Binder edits against an SseB N-terminal domain protein

The target is a bacterial SseB protein N-terminal domain-containing protein.

Target sequence: MDVMEVAQVLANAHRAEDPATTAVYLASDPRGSEVRLVEVSASVESTGEVLPFRFRSSPEKGVPLESVVVLLSEDEWRRVQAGELHLPDGWGSPEALRPVV

Starting minibinder sequence: METAREFFERLLESEDFTEVLREQIDEISEEEGLSSLEAYEELKERFRSVMEALEGEDSAEMKVFKKKVKLGFAKLLLELLFDAEEEEEEKKKQ

Modelled complex:
Amino acid sequence: MDVMEVAQVLANAHRAEDPATTAVYLASDPRGSEVRLVEVSASVESTGEVLPFRFRSSPEKGVPLESVVVLLSEDEWRRVQAGELHLPDGWGSPEALRPVV
Amino acid sequence: METAREFFERLLESEDFTEVLREQIDEISEEEGLSSLEAYEELKERFRSVMEALEGEDSAEMKVFKKKVKLGFAKLLLELLFDAEEEEEEKKKQ
């Protein structure tokens, strides 16, 4: 399973848990060692900072890679797009994020 | 006896809190006679009730905790649905 396929599996679960999810994006990882997600939800309160949360792989459950998830309110997402908040180092620019359907 | 707040603080500090949530689901399932998905929904409702009781604590730490818990439940749901599909595939082999 490639990285985008793993991202889709994760995104499906995130949308099922939180129907207010408005977008999920795959961020760059040149090493291909983890799945980096930027998730935006209308139900999420702003913390005012970009906080990555790491989750172990579960190969036996169809998730063979570690994932790192940044969960943003819609306001935080607008700030990231405006350059007022920054994604983690090495995740690339917000314009380079790949939508996960 | 551990209070709900003490449990949530321990959960927040855990490196693999998804596994802690899974243990709670298994316990609820056994004690209440519920399926794993029913126990998952029961655990979410318990978290919702505690969060409502703590609503007057509008702290930055609580907002971070809410994000972490939401993501943890999403990962757990993925695992439970995967297990359910595996069980259906095994039944087809019989």
């Amino acid at each position: 399973m490639d990285v985008m396929e793993v991202a889709q599996v994760l995104a499906n679960a995130h949308r099922a848990e939180d129907p207010a999810t408005t977008a999920v994006y795959l961020a760059s990882d040149p090493r291909g060692s983890e799945v980096r997600l930027v998730e935006v939800s209308a139900s999420v309160e702003s913390t005012g900072e970009v906080l990555p949360f790491r989750f172990r792989s579960s190969p036996e459950k169809g998730v063979p890679l570690e994932s790192v998830v940044v969960l943003l309110s819609e306001d935080e997402w607008r700030r990231v797009q405006a350059g007022e908040l920054h994604l983690p180092d090495g995740w690339g620019s917000p314009e380079a994020l790949r939508p996960v359907v | 006896m551990e209070t709900a707040r003490e449990f949530f603080e321990r959960l927040l500090e855990s490196e693999d809190f998804t596994e802690v949530l899974r243990e709670q689901i298994d316990e609820i399932s056994e004690e209440e006679g519920l399926s794993s998905l029913e126990a998952y929904e029961e655990l979410k409702e318990r978290f919702r009730s505690v969060m409502e009781a703590l609503e007057g604590e509008d702290s930055a730490e609580m907002k971070v905790f809410k994000k972490k818990v939401k993501l943890g439940f999403a990962k757990l749901l993925l695992e439970l649905l995967f297990d359910a599909e595996e069980e259906e595939e095994e039944k087809k082999k019989q």

All structures and binding effects described here come from computation, not from measurement.

Q: What does Phe17Leu+Leu78Val do to the starting binder, the first template?

A: Predicted binding is essentially unchanged, so the template stays. Binder position 17 has no lasting hold on the target with either side chain. In the binder's fourth helix, Val78 reaches the same hydrophobic patch as leucine, target Val9, Leu10, Ala13 and Val63, which suggests that a smaller nonpolar group can serve here.

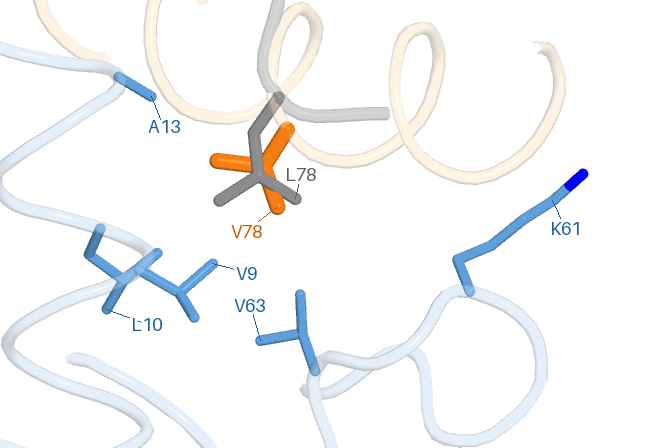
Leu78Val beside target Val9, Leu10, Ala13 and Val63, with the old side chain gray, the new one orange and target residues blue. Here and below, any dashes link polar atoms that lie close in one sampled model; the discussion ignores those that don't recur across predictions.

Q: How does Leu78Tyr+Glu79Gln compare with the template?

A: It underperforms in silico. Tyr78 hydrogen-bonds to the backbone of target Lys61 but gives up target Leu10 and Ala13, perhaps because the ring fits that patch poorly. Gln79 loses the glutamate's hydrogen bond to target Ser58. Either edit could be responsible.

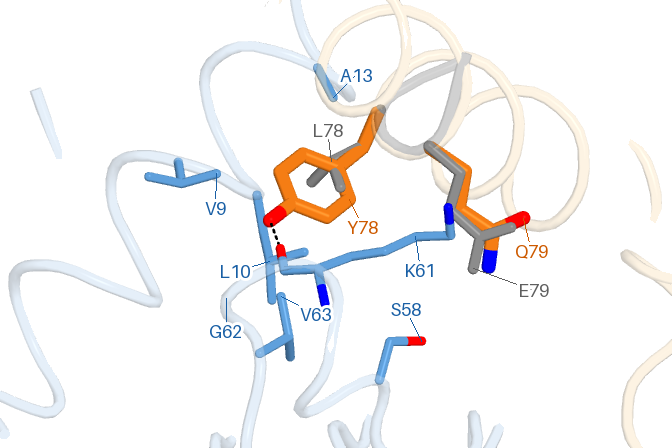
Leu78Tyr+Glu79Gln with target Val9, Leu10, Ala13, Ser58 and Lys61.

Q: What follows from Lys63Asn+Ala74Leu?

A: The predicted effect is strongly negative. Binder Lys63 only grazes a target loop, whereas Asn63 hydrogen-bonds to the backbone of target Ser46. Ala74 sits against target His14 and Glu17; leucine meets His14 and Ala13 instead, and binder Val64, Lys70 and Phe73 lose contacts. The larger side chain may wedge the helices apart, though it is not tested alone.

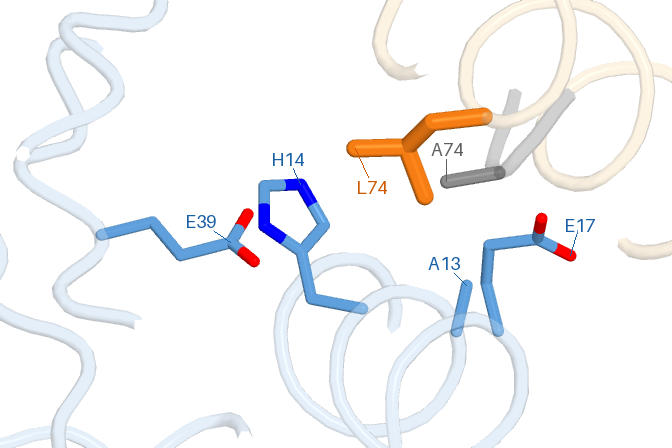
Ala74Leu near target Ala13, His14 and Glu17.

Q: How does Leu71Pro+Glu86Asp fare?

A: It is predicted to diminish binding sharply. Binder Leu71 rests on a hydrophobic strand surface made of target Phe53, Phe55, Val69 and Leu71. Proline loses Phe53 and, lacking a backbone NH, probably disturbs the binder helix too. Binder Asp86 merely brushes target Lys61, so it is the less likely cause.

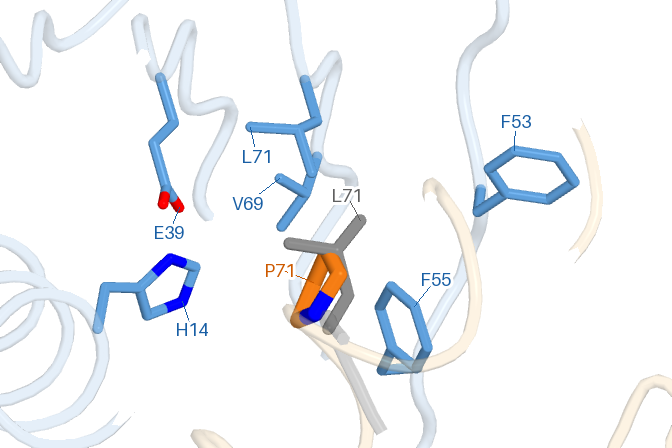
Leu71Pro facing target Phe53, Phe55, Val69 and Leu71.

Q: What is the effect of Glu15Lys+Phe82Glu?

A: The predicted effect is negative. Binder Phe82 lies along target Glu60 and Lys61, while Glu82 keeps only Lys61, and binder Leu78 loses target Leu10 and Val63. Lys15, in a binder loop, drops a faint contact with target Arg56. Losing the ring's broad surface may matter, as may the added charges.

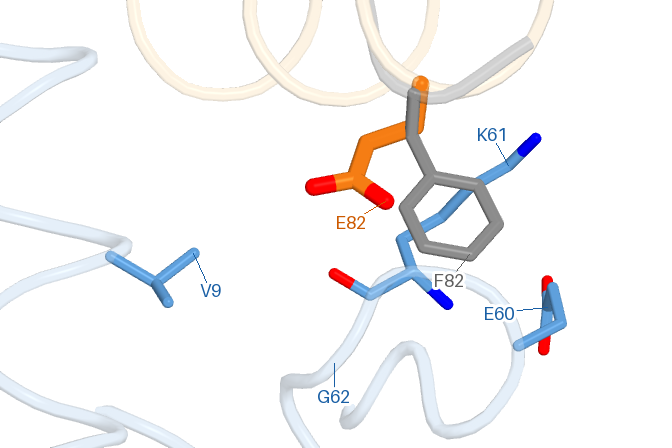
Phe82Glu next to target Glu60, Lys61 and Gly62.

Q: What happens with Leu71His+Leu78Ile?

A: This variant underperforms badly in silico. Binder His71 touches the same target residues as leucine, but plausibly at the cost of placing a polar ring on a greasy surface. Binder Ile78 loses target Val63, and Leu77 leaves target Ala16 and Glu17. Since valine is tolerated at 78, histidine is the stronger suspect.

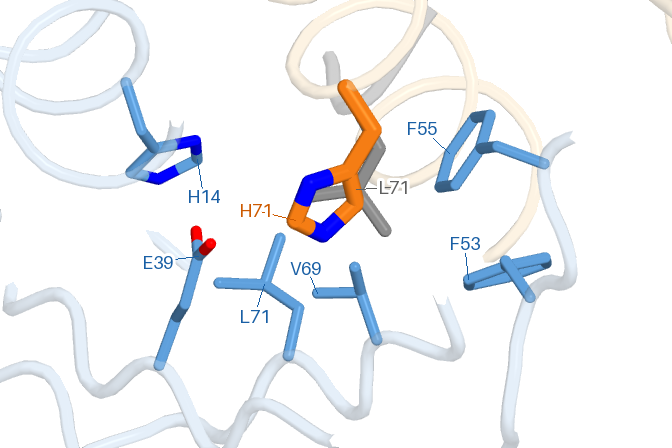
Leu71His among target Phe53, Phe55, Val69 and Leu71.

Q: Where does Lys68Gly+Lys70Gln stand against the template?

A: It performs about equally in silico and is not adopted. Binder Gly68 retains little of the lysine's contact with target Phe53. Binder Gln70 replaces a salt bridge to target Asp18 with a hydrogen bond and lets go of target Val44. Neither lysine appears essential.

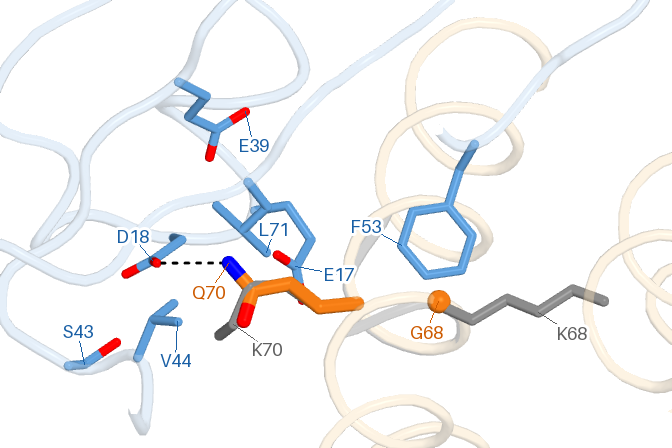
Lys68Gly+Lys70Gln with target Asp18, Val44, Phe53 and Leu71.

Q: What does Phe17Gln+Leu71Gly do?

A: Its predicted effect is severely negative, and no reliable binding arrangement emerges. Glycine removes the side chain covering target Phe53, Phe55, Val69 and Leu71 and tends to loosen helices. Binder Phe17 has no regular target partner, so a polar replacement might act through the binder's own fold.

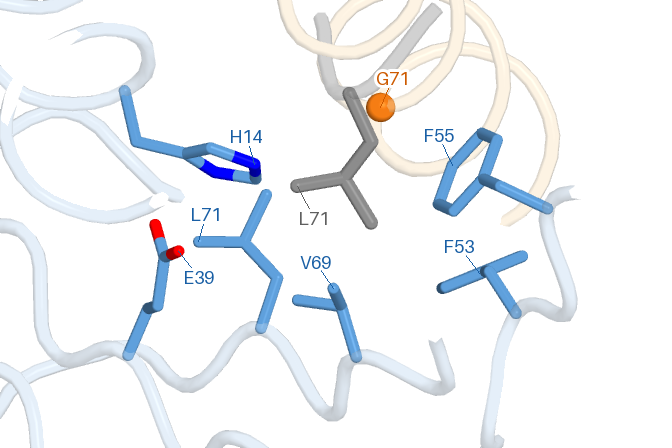
Leu71Gly opposite target Phe53, Phe55, Val69 and Leu71.

Q: How does Lys63Tyr+Lys67Tyr turn out?

A: It falls far below the template in silico, and the model cannot place the binder with confidence. Binder Lys67 normally lies against target Val44, Thr47, Phe53 and Leu71, hydrogen-bonds to Thr47 and the Leu71 backbone, and pairs with target Glu76. A rigid ring may not fit there. Binder Lys63 has much less contact to lose.

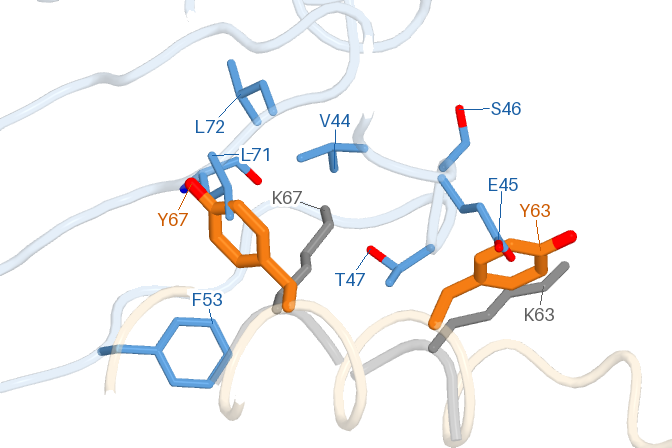
Lys63Tyr+Lys67Tyr superimposed on the template's pose, near target Val44, Glu45, Thr47 and Phe53.

Q: What comes of Lys67Tyr+Phe82Leu?

A: The pair is predicted to diminish binding greatly, with no dependable bound structure. Leucine offers less surface than the binder ring lying along target Glu60 and Lys61, but its effect cannot be separated. The same result with a different partner edit points toward binder Tyr67.

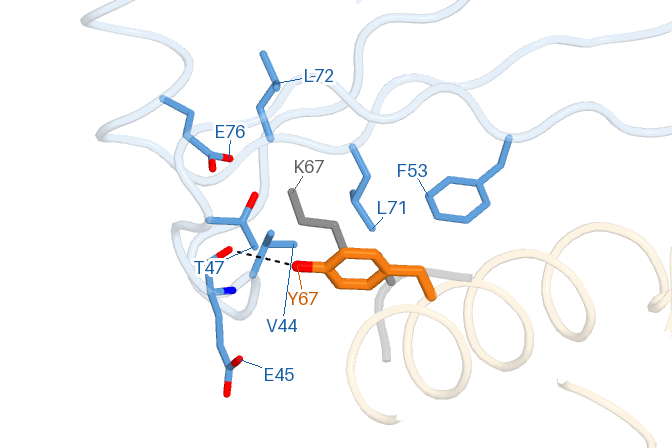
Lys67Tyr beside target Val44, Thr47, Phe53, Leu71 and Glu76.

Q: What is the outcome of Lys67Glu+Phe73Tyr?

A: The predicted effect is heavily negative, and the binder's placement is uncertain. Binder Glu67 reverses the charge that paired with target Glu76, making repulsion a reasonable guess. Tyr73 adds only a hydroxyl to the binder ring that touches target Glu17, although a contribution cannot be excluded.

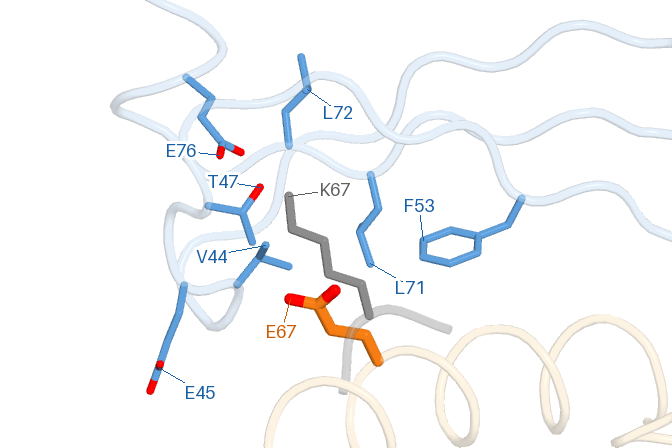
Lys67Glu near target Glu45, Thr47 and Glu76.

Q: How does Val64Arg+Leu71Arg perform?

A: It underperforms by a wide margin in silico. The binder shifts, with Arg64 leaving target Thr47 and Leu51 and forming a salt bridge to target Glu76. Binder Arg71 pairs with target Asp18 and Glu39 but abandons target Phe53 and Val69. The new charge pairs apparently fail to repay the lost hydrophobic fit.

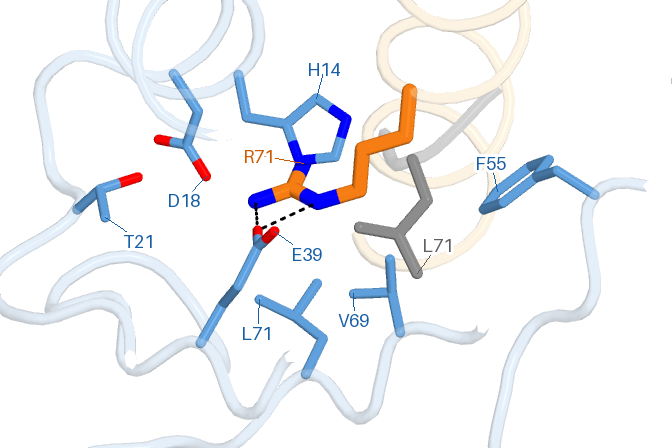
Leu71Arg with target Asp18, Glu39, Phe55 and Val69.

Q: What does Leu77Lys+Glu79Gln change?

A: It is predicted to diminish binding. Binder Leu77 leans on target Ala16 and Glu17, and lysine exchanges that packing for a salt bridge to Glu17. Binder Gln79 holds neither target Ser58 nor Lys61. Both variants carrying Gln79 fare worse, which hints that the glutamate is useful without proving it.

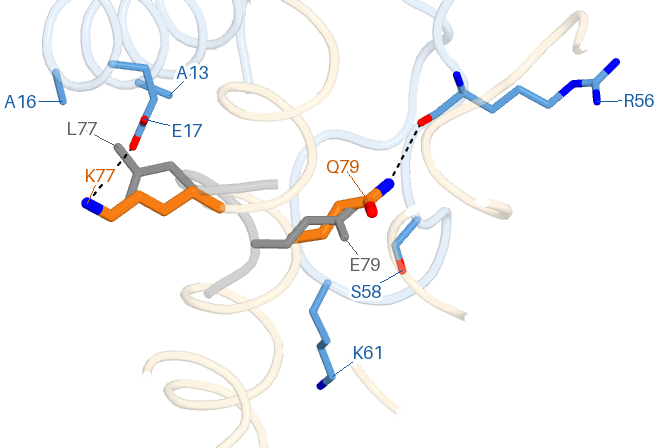
Leu77Lys+Glu79Gln alongside target Ala16, Glu17, Ser58 and Lys61.

Q: What is predicted for Leu71Arg+Phe82Met?

A: The predicted effect is markedly negative. Binder Arg71 again bridges to target Asp18 and Glu39, and hydrogen-bonds to target Thr21, but loses target Phe53. Binder Lys70 loses its own bridge to Asp18, so the arginine may simply take over a neighbor's partner. Binder Met82 also drops target Glu60.

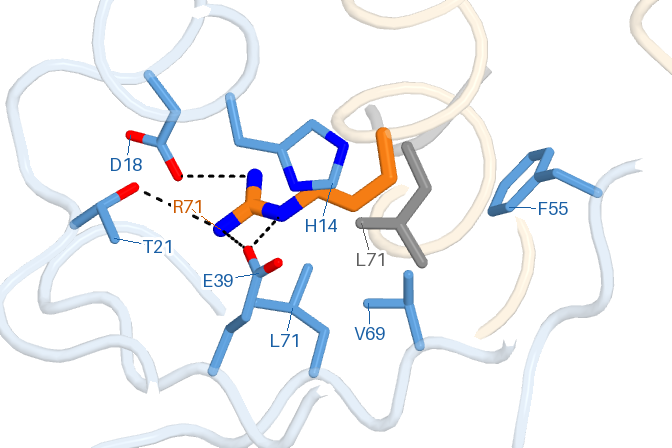
Leu71Arg near target Asp18, Thr21, Glu39 and Phe55.

Q: How does Glu15Asp+Phe17Leu compare?

A: It outperforms the template in silico, and both edits are carried forward. Neither new residue stays in touch with the target, though binder Lys70 gains a salt bridge to target Glu17. Contacts at the edited sites do not explain the gain. Leu17 also appears in the earlier neutral pairing with Val78, so neither edit can be credited alone.

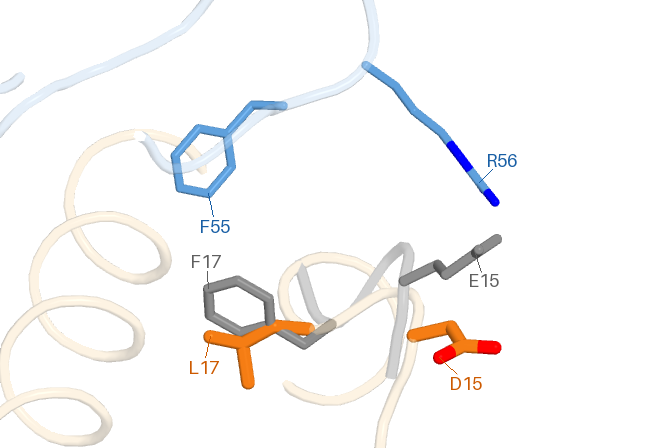
Glu15Asp+Phe17Leu with target Phe55 and Arg56.

Q: What does Lys67Asn+Gly72Val do to this template?

A: It is predicted to boost binding and becomes the new template. Binder Asn67 keeps only a contact with target Leu71, shedding the lysine's hydrogen bonds and salt bridge, so those are evidently dispensable here. Binder Val72, like glycine, just skims target Phe55, while binder Lys63 settles against target Glu45. Replacing glycine may steady the helix, but the contacts give no clear explanation.

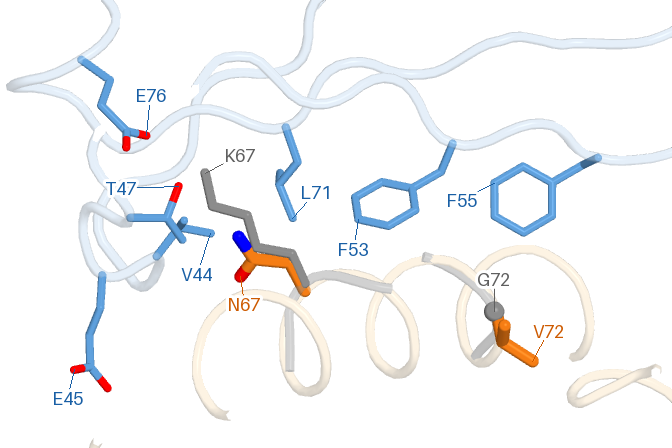
Lys67Asn+Gly72Val with target Thr47, Phe55, Leu71 and Glu76.

Q: What results from Val64Arg+Lys68Gly?

A: The variant underperforms in silico. Binder Arg64 gains a salt bridge to target Glu49 and keeps target Leu51, but loses Thr47 and Phe53. Binder Gly68 hardly reaches Phe53 either, and Lys70 loses its bridge to target Glu17. Gly68 is tolerated in an earlier variant, so the arginine, or the combined uncovering of Phe53, is the likelier cause.

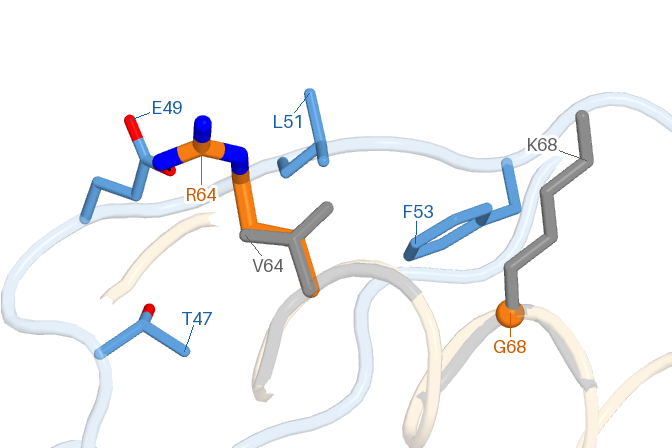
Val64Arg+Lys68Gly facing target Thr47, Glu49, Leu51 and Phe53.

Q: How does Val64Arg+Asn67Phe fare?

A: The predicted effect is strongly negative, with no trustworthy complex to inspect. Arginine replaces the compact binder valine that sits on target Thr47, Leu51 and Phe53, while phenylalanine brings a ring to the site beside target Leu71. Both could crowd this end of the interface.

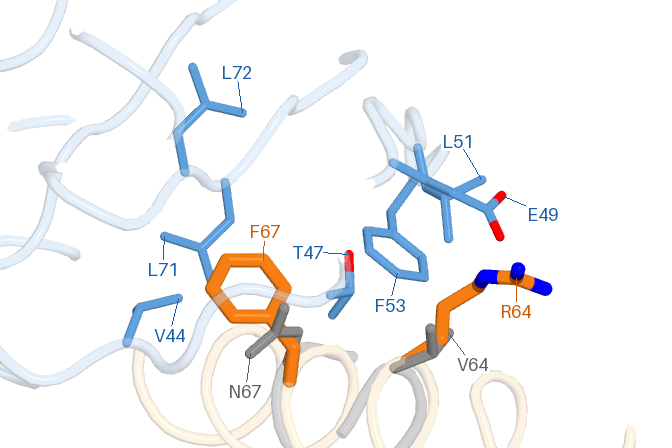
Val64Arg+Asn67Phe overlaid on the template's pose, with target Thr47, Leu51, Phe53 and Leu71.

Q: What happens with Thr18Val+Asn67Phe?

A: It is predicted to diminish binding steeply, and the binder's position is again unresolved. Binder Thr18 has no persistent target contact in the template, and valine is similar in size. Every variant with an aromatic residue at binder position 67 fares very poorly, suggesting too little room for a ring.

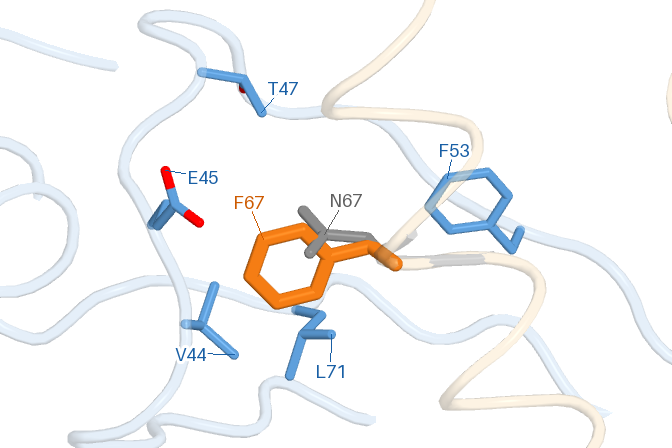
Asn67Phe overlaid on the template's pose, beside target Val44, Thr47, Phe53 and Leu71.

The best design overall carries Glu15Asp+Phe17Leu+Lys67Asn+Gly72Val. It outperforms the starting binder in silico, and its interface is modelled with confidence.

Final sequence: METAREFFERLLESDDLTEVLREQIDEISEEEGLSSLEAYEELKERFRSVMEALEGEDSAEMKVFKNKVKLVFAKLLLELLFDAEEEEEEKKKQ

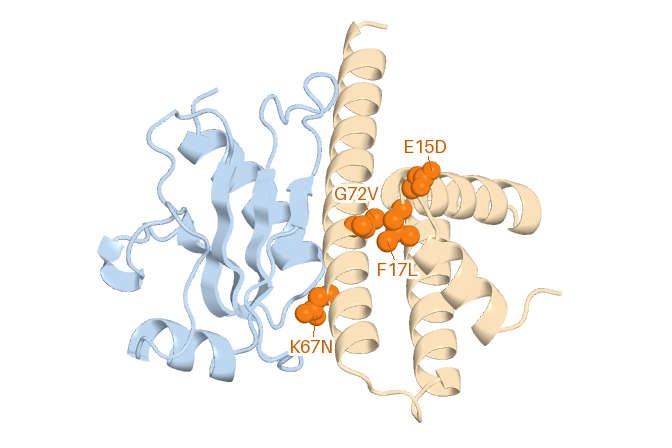
The final complex, with the target pale blue, the binder pale orange and the side chains that differ from the start as orange spheres.

The predictions favor a binder whose fourth helix lays nonpolar side chains across the target's hydrophobic surfaces. Binder Leu71 appears central, covering target Phe53, Phe55, Val69 and Leu71; variants with proline, histidine, glycine or arginine there all fare far worse. Binder position 78 suits leucine or valine against target Val9, Leu10, Ala13 and Val63. The favored designs also keep a compact Val64 over target Leu51 and Phe53, a small Ala74 against target His14 and Glu17, Leu77 by target Ala16, and Phe82 along target Glu60 and Lys61.

Polar contacts border this core. Binder Lys70 pairs with target Glu17 and Asp18, although glutamine is tolerated, and binder Glu79 stays beside target Lys61. At binder position 67 the predictions favor asparagine, together with Val72, over the original lysine and glycine, and they argue against aromatic rings or glutamate at 67. Asp15 with Leu17 is favored without steady target contact. Because all edits come in pairs, these single-position preferences are inferences, but the predictions consistently discourage trading hydrophobic packing for new salt bridges.